# A nanobody against a bacterial AP2 domain-containing protein

The starting design is a nanobody that sits across a basic helix and a neighbouring loop of its target, a bacterial AP2 domain-containing protein. All structures here are computed, and every verdict on binding is a prediction, not a measurement.

Target: MRFQDLSGKFYGRLTVIKRVENLNNHPAYLCQCECGKQLVVRAQSLTSGNTKSCGCLRKDNHFHIHGGKGTRLYRIWKAMKTRCYNPNFHQYKDWGGRGINVCPEWLNDFQAFYDWGMSHGYQNDLSIDRIDNDKGYSPDNCRWATAKEQAQNRRERVRV

Starting binder: QVQLVESGGGLVQSGDSLRLSCTASGRDFGFLYMGWYRQAPGKRRELVADISEGGSTDYADSVKGRFTISRDNTKDTVYLQMNSLKPEDTAVYYCNAIDLGILIDYWGKGTQVTVSS

Computed backbone of the complex, before any changes:
Amino acid sequence: MRFQDLSGKFYGRLTVIKRVENLNNHPAYLCQCECGKQLVVRAQSLTSGNTKSCGCLRKDNHFHIHGGKGTRLYRIWKAMKTRCYNPNFHQYKDWGGRGINVCPEWLNDFQAFYDWGMSHGYQNDLSIDRIDNDKGYSPDNCRWATAKEQAQNRRERVRV
Amino acid sequence: QVQLVESGGGLVQSGDSLRLSCTASGRDFGFLYMGWYRQAPGKRRELVADISEGGSTDYADSVKGRFTISRDNTKDTVYLQMNSLKPEDTAVYYCNAIDLGILIDYWGKGTQVTVSS
């Protein structure tokens, strides 16, 4: 597998700072967790999603009630709900007006959306994309995609 | 395609006020969910404030009560009024827009704000 520099990327609550000495012959990175701790994580553990925090996320019965307000994920979550539920949005008829919804798990629970996003490959340069354009937003029908992938998946031109 | 141009940055003293502006082009402004981010040297880019297409605002805890985001849809412009500035507010401030039609971000080039003690 081709090595990829992960510096600056996000994985769960972790921000990758820099490559460090290999750990048991595997590429490894120094990471900063949102809780304030630093730790060394193998590249494979980051890219697979097996390591998303210093351990603080796994042990928190409240699952960080929210660290999410004021984050880009919070803005994306609000934007999804605008498309689906605000009839005054210019293109509402292309989403909510044709029955595209946000799943109940996410609709009124930003923490659930946040946890899904961080565990499914969210990066600050990706946006949420529905896999099947005739279905709504849900864990089974969403992915994180680049701007190029979003443009290639559009079926019709959007008039400016 | 969306272009964002920030202005209003500069060097000020602790306690001063500064107003940032960001003018958007290339898209109907009513599709844009606007925001301001900042990044201090060696730190992660953080959201400072945002404002929805309908005018709803949110703020980072560190700036609540001191900063005000607003938008003027007739001028395709978003503003960040920054009062009671502190040295900790020193950063490059970036305008951001999320296009509600495709959920893709656009970024300005940033404007430097420096607050001396």

Numbering is sequential along each chain, not by an antibody scheme. Target Arg75 is surrounded by binder Tyr33, Tyr37, Leu47, Asp50, Asn96 and Ile98. CDR1 reaches the target's His90 loop, CDR2 pairs acids with target Lys69, Arg75 and Lys78, and CDR3 runs past target Arg83 and Ser127.

## The CDR1 and CDR3 loops

Problem: What do D28Y, F31T and L103R do to the starting design, the first baseline?

Solution: They bring a large predicted loss. Binder Phe31 lay against the target's His90 loop, and Leu103 against target Arg83. The variant cannot be placed reliably, so its contacts are unknown.

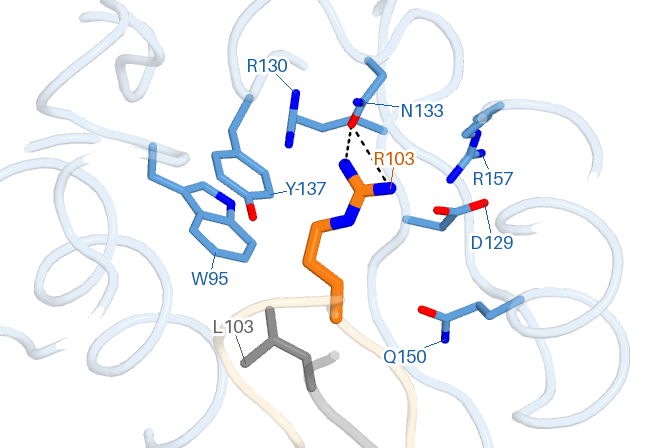
L103R near target Trp95, Asp129 and Arg130, with the old side chain gray, the new orange and target residues blue. Throughout, dashed lines are the polar contacts of just the one model drawn; only those that persist from model to model count as bonds in the text.

Problem: How do G26S, L100A and D105P fare?

Solution: The variant is a much poorer predicted binder, with no dependable pose. The swaps trim binder Leu100, which touched target Ala79 and Phe89, and remove the acid paired with target Arg72. Either could matter.

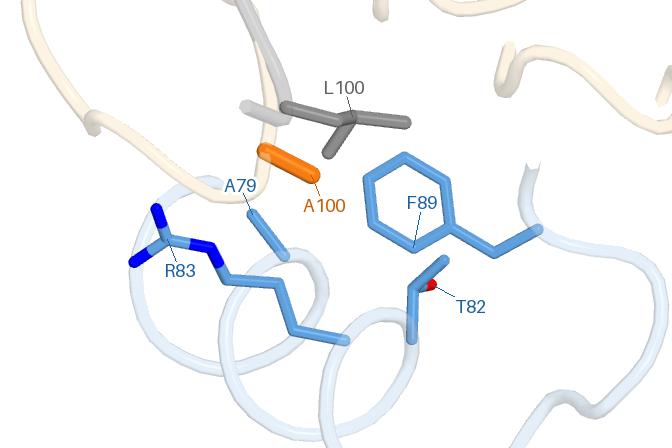
L100A overlaid on the baseline pose, beside target Ala79 and Phe89.

Problem: What comes of F31D with I102T?

Solution: A large predicted gain makes this the baseline. Where Phe31 only packed, binder Asp31 hydrogen-bonds to target His90 and Gln91, which may suit these polar side chains better. Binder Thr102 merely grazes the target, giving up Ile102's contacts with target Gln150 and Arg154. Neither swap is tested alone.

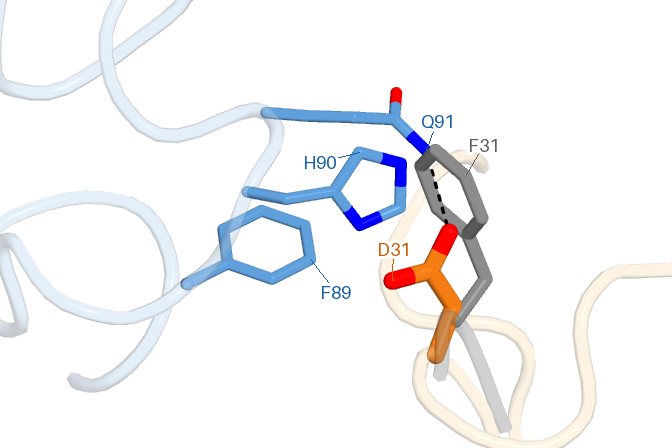
F31D beside target Phe89, His90 and Gln91.

Problem: Where do D28S, L103N and D105N lead?

Solution: To a large predicted loss and an uncertain pose. Binder Leu103 nestled against target Ala79, Met80 and Arg83, where a polar amide probably fits poorly, and neutral Asn105 cannot keep the salt bridge to target Arg72.

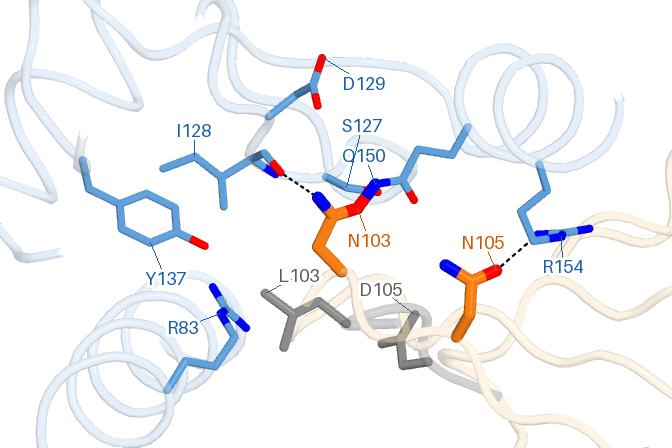
L103N and D105N with target Arg83, Ser127 and Gln150.

## Around the target's Arg75 helix

Problem: What happens with D50Q and Y59D in CDR2?

Solution: Predicted binding falls sharply. Binder Gln50 trades the salt bridge with target Arg75 for a hydrogen bond to the backbone of target Lys69, and binder Met34 and Leu47 also release that arginine. Position 59 has no stable contact either way, so the lost salt bridge is the likelier cause.

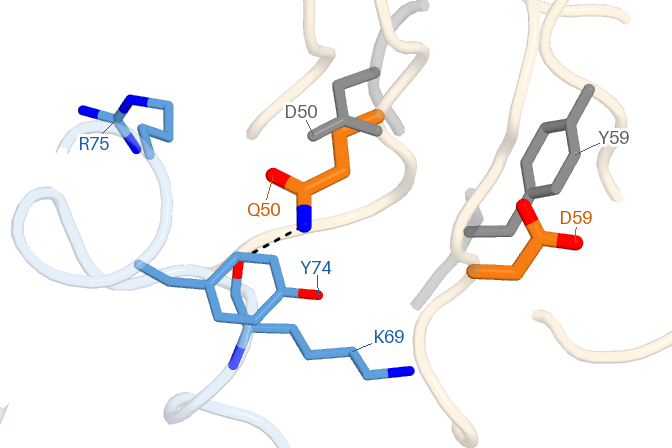
D50Q and Y59D with target Lys69, Tyr74 and Arg75.

Problem: How do D28E and D31Y in CDR1 compare with the baseline?

Solution: They make a poorer predicted binder. Binder Tyr31 rests on target His90 and Gln91 without aspartate's hydrogen bonds, a plausible cost, and Glu28 finds no lasting partner. Binder Tyr37 also loses its bond to target Arg75.

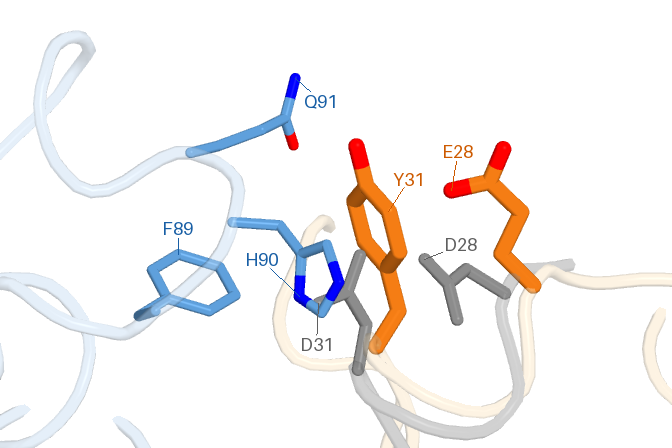
D31Y and D28E near target His90 and Gln91.

Problem: What follows from Y33R, D58Y and L103R, one in each CDR?

Solution: The predicted loss is large, and no trustworthy pose emerges. Binder Tyr33 lay on target Arg75 and Lys78, while Asp58 paired with target Lys69. Adding arginines and removing an acid may set up repulsion with this basic surface.

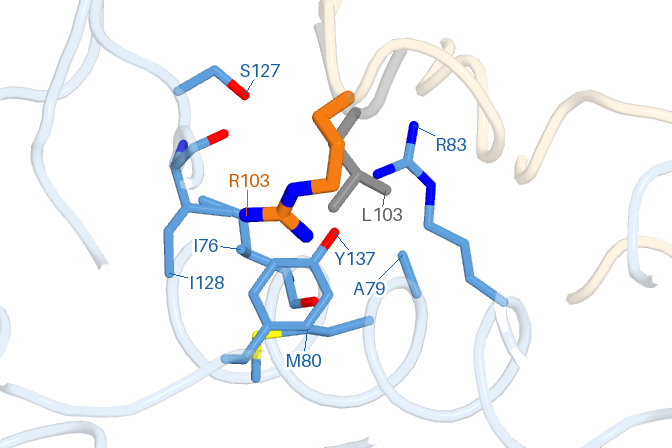
L103R overlaid on the baseline pose, among target Ala79, Met80 and Arg83.

Problem: What does D31Y do alongside G35D?

Solution: This step gives a far poorer predicted binder whose placement is unresolved. Binder Asp31's hydrogen-bonding side chain is gone, and a side chain at Gly35, which just brushed target Arg75, may crowd that site.

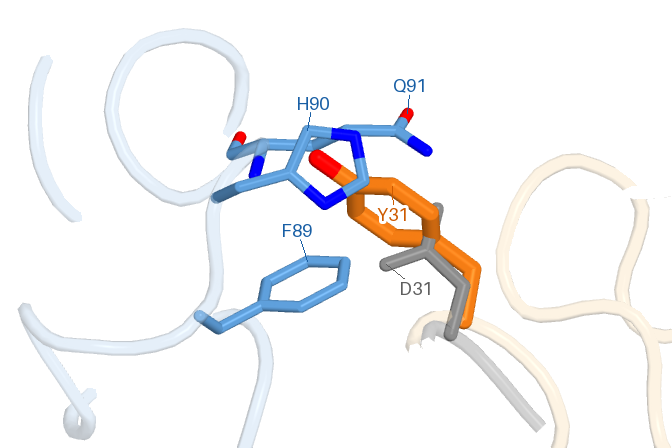
D31Y overlaid on the baseline pose, by target His90 and Gln91.

Problem: How does the design respond to D28H, Y33E and D50Y?

Solution: With a large predicted loss. Binder His28 meets target His90 and Glu33 forms a salt bridge with target Arg75, but Tyr50 gives up its position's bridge and lies on target Tyr74. The pose moves, parting binder Asp58 from target Lys69. Where the acid sits seems to matter.

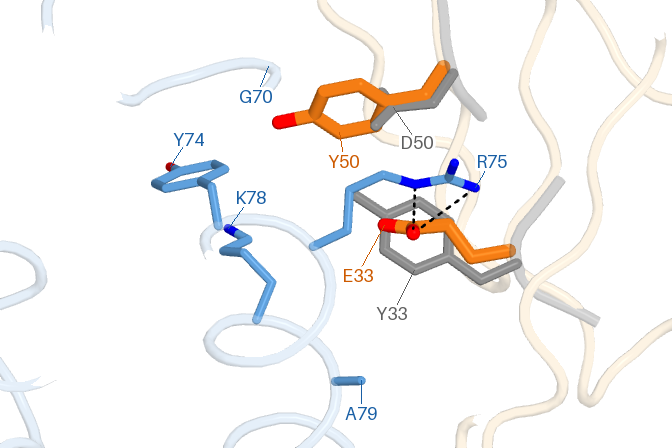
Y33E and D50Y around target Tyr74, Arg75 and Lys78.

Problem: What is the effect of D31T with L103E?

Solution: It is another large predicted loss. Binder Thr31 lacks the hydrogen bonds to target His90 and Gln91. In a shifted pose, binder Glu103 pairs with target Arg130 but leaves Ala79 and Met80 and nears the like-charged Asp129, apparently a poor exchange.

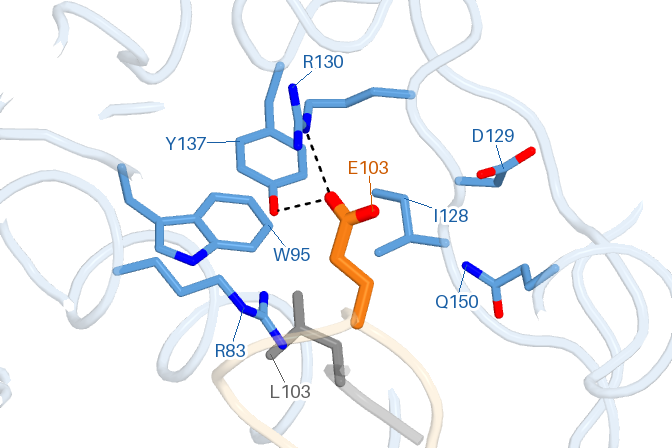
L103E among target Asp129, Arg130 and Tyr137.

Problem: What do Y33M in CDR1 and I98L in CDR3 change?

Solution: They yield a better predicted binder, which becomes the baseline. Binder Met33 keeps tyrosine's contacts with target Arg75 and Lys78 and adds Ala79, while Leu98 stays against the arginine. Binder Asp50 regains a salt bridge to target Lys78. Flexible methionine may fit the helix more closely, though either swap could be responsible.

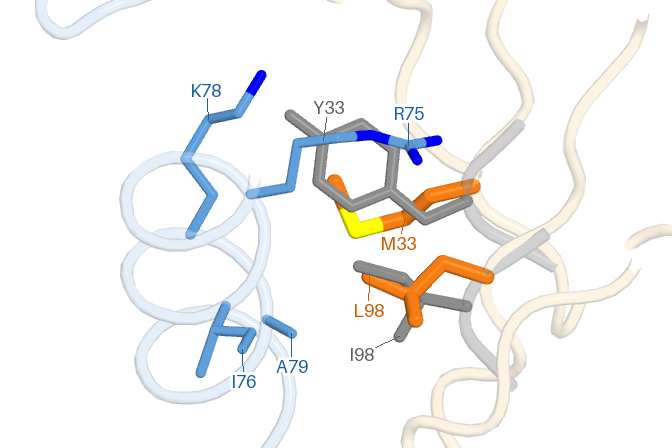
Y33M and I98L against target Arg75, Lys78 and Ala79.

## Around target Arg83 and Phe89

Problem: How does D31Y fare with G101N?

Solution: The pair brings a large predicted loss. Binder Tyr31 hydrogen-bonds to target His90 but not Gln91, and binder Asp28 and Tyr37 lose their hydrogen bonds. Asn101 preserves the backbone bond to target Arg83, so its contacts show no clear cost.

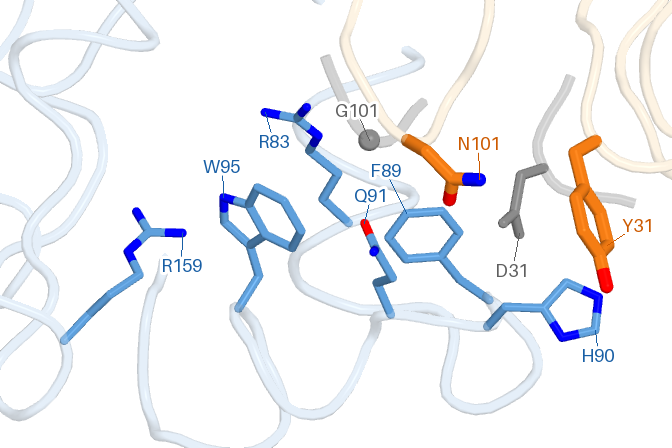
D31Y and G101N with target Arg83, His90 and Gln91.

Problem: What results from D50E, D58Y and G101D?

Solution: A much poorer predicted binder results, without a settled pose. Binder Asp50 and Asp58 bridged target Lys69, Arg75 and Lys78 between them. Lengthening one acid and removing the other may break that network, and replacing Gly101 may strain CDR3.

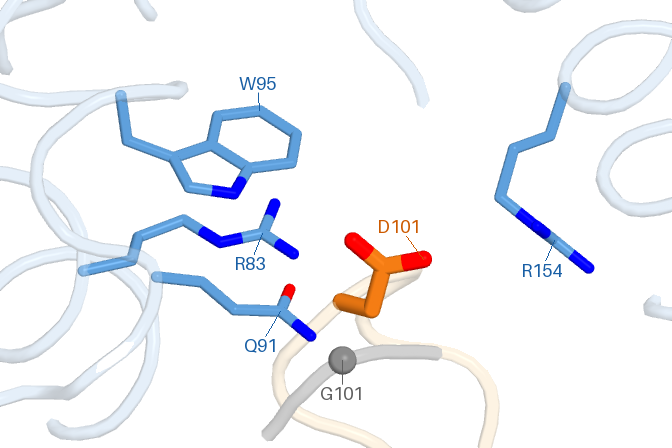
G101D near target Arg83, Gln91 and Trp95.

Problem: Where do D28T, D31F and L100S take the design?

Solution: The step ends in a large predicted loss. Binder Thr28 and Phe31 make none of the aspartates' hydrogen bonds to the target's His90 loop. The smaller Ser100 still touches target Ala79 and Phe89 but no longer reaches Thr82.

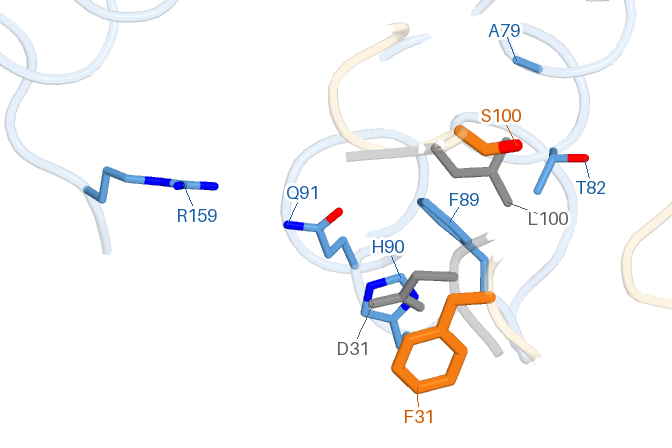
L100S and D31F with target Thr82, Phe89 and His90.

Problem: What about D28Y, L100Y and I104R?

Solution: Together they give a predicted gain and form the new baseline. Binder Tyr28 packs against target His90 instead of hydrogen-bonding to it, Tyr100 keeps leucine's place on target Ala79, Thr82 and Phe89, and Arg104 stays on target Ala147. Binder Thr102 adds a backbone bond to target Ser127. Such similar contacts do not clearly explain the gain.

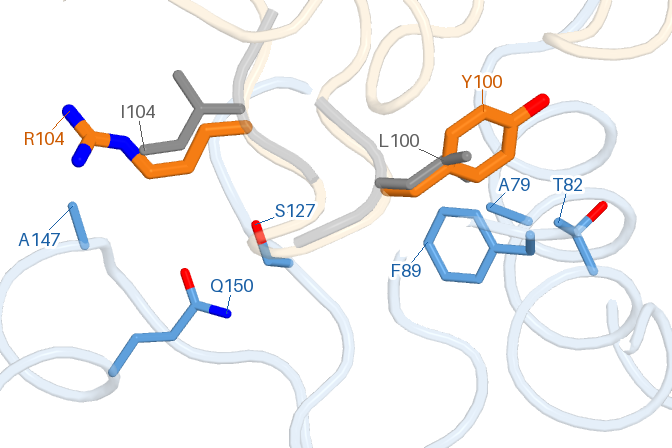
L100Y and I104R with target Thr82, Phe89 and Ala147.

Problem: How do M33Y and G101F work out?

Solution: The variant is a far poorer predicted binder. Binder Phe101 reaches target Gln91 and Trp95, but Tyr33 lacks the backbone bond to target Arg75, and Asp50 loses its salt bridge there. Binder Asp31's hydrogen bonds also rearrange. Since earlier baselines accommodate Tyr33, bulk at 101 is a reasonable suspect.

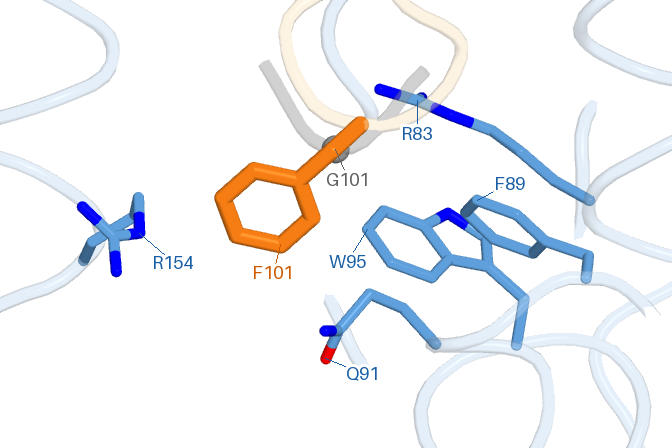
G101F beside target Arg83, Gln91 and Trp95.

Problem: What does Y100L do with L103F?

Solution: The outcome is a predicted loss. Binder Phe103 spreads onto target Ala79, Met80, Ile128 and Tyr137, yet binder Leu100 misses target Thr82, and Thr102 loses its bond to target Ser127. The broader packing apparently does not compensate.

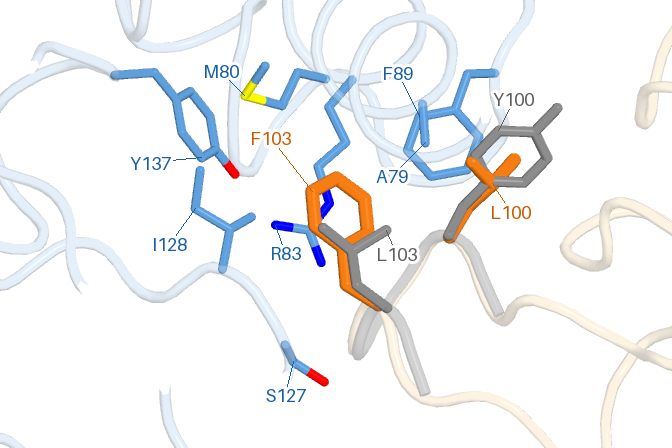
L103F and Y100L with target Met80, Phe89 and Tyr137.

## The whole interface

The best design carries D28Y, F31D, Y33M, I98L, L100Y, I102T and I104R. It is a far better predicted binder than the start, with a confidently modelled interface.

Final binder: QVQLVESGGGLVQSGDSLRLSCTASGRYFGDLMMGWYRQAPGKRRELVADISEGGSTDYADSVKGRFTISRDNTKDTVYLQMNSLKPEDTAVYYCNALDYGTLRDYWGKGTQVTVSS

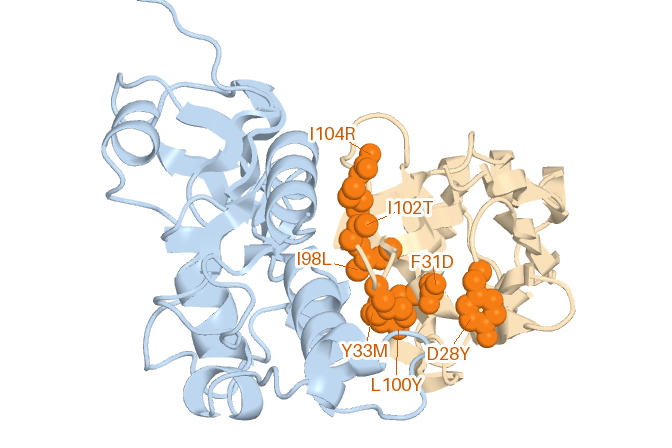
The final complex, with the target pale blue, the binder pale orange and side chains that differ from the start as orange spheres.

The predictions favor aspartates at binder positions 50 and 58, facing target Lys69, Arg75 and Lys78, and at 105, facing target Arg72. Around target Arg75, binder Met33, Leu47 and Leu98 supply packing, while Tyr37 and Asn96 supply hydrogen bonds. At the target's His90 loop, they favor a small hydrogen-bonding acid, binder Asp31. In CDR3 they favor a large side chain such as Tyr100, with Gly101, Thr102 and Leu103 offering their backbone to target Arg83, Ser127 and Gln150.

The predictions disfavor replacing those aspartates or Gly101, shrinking position 100, and putting a polar or charged side chain at 103. Because every step combines swaps, each single-position preference remains an inference.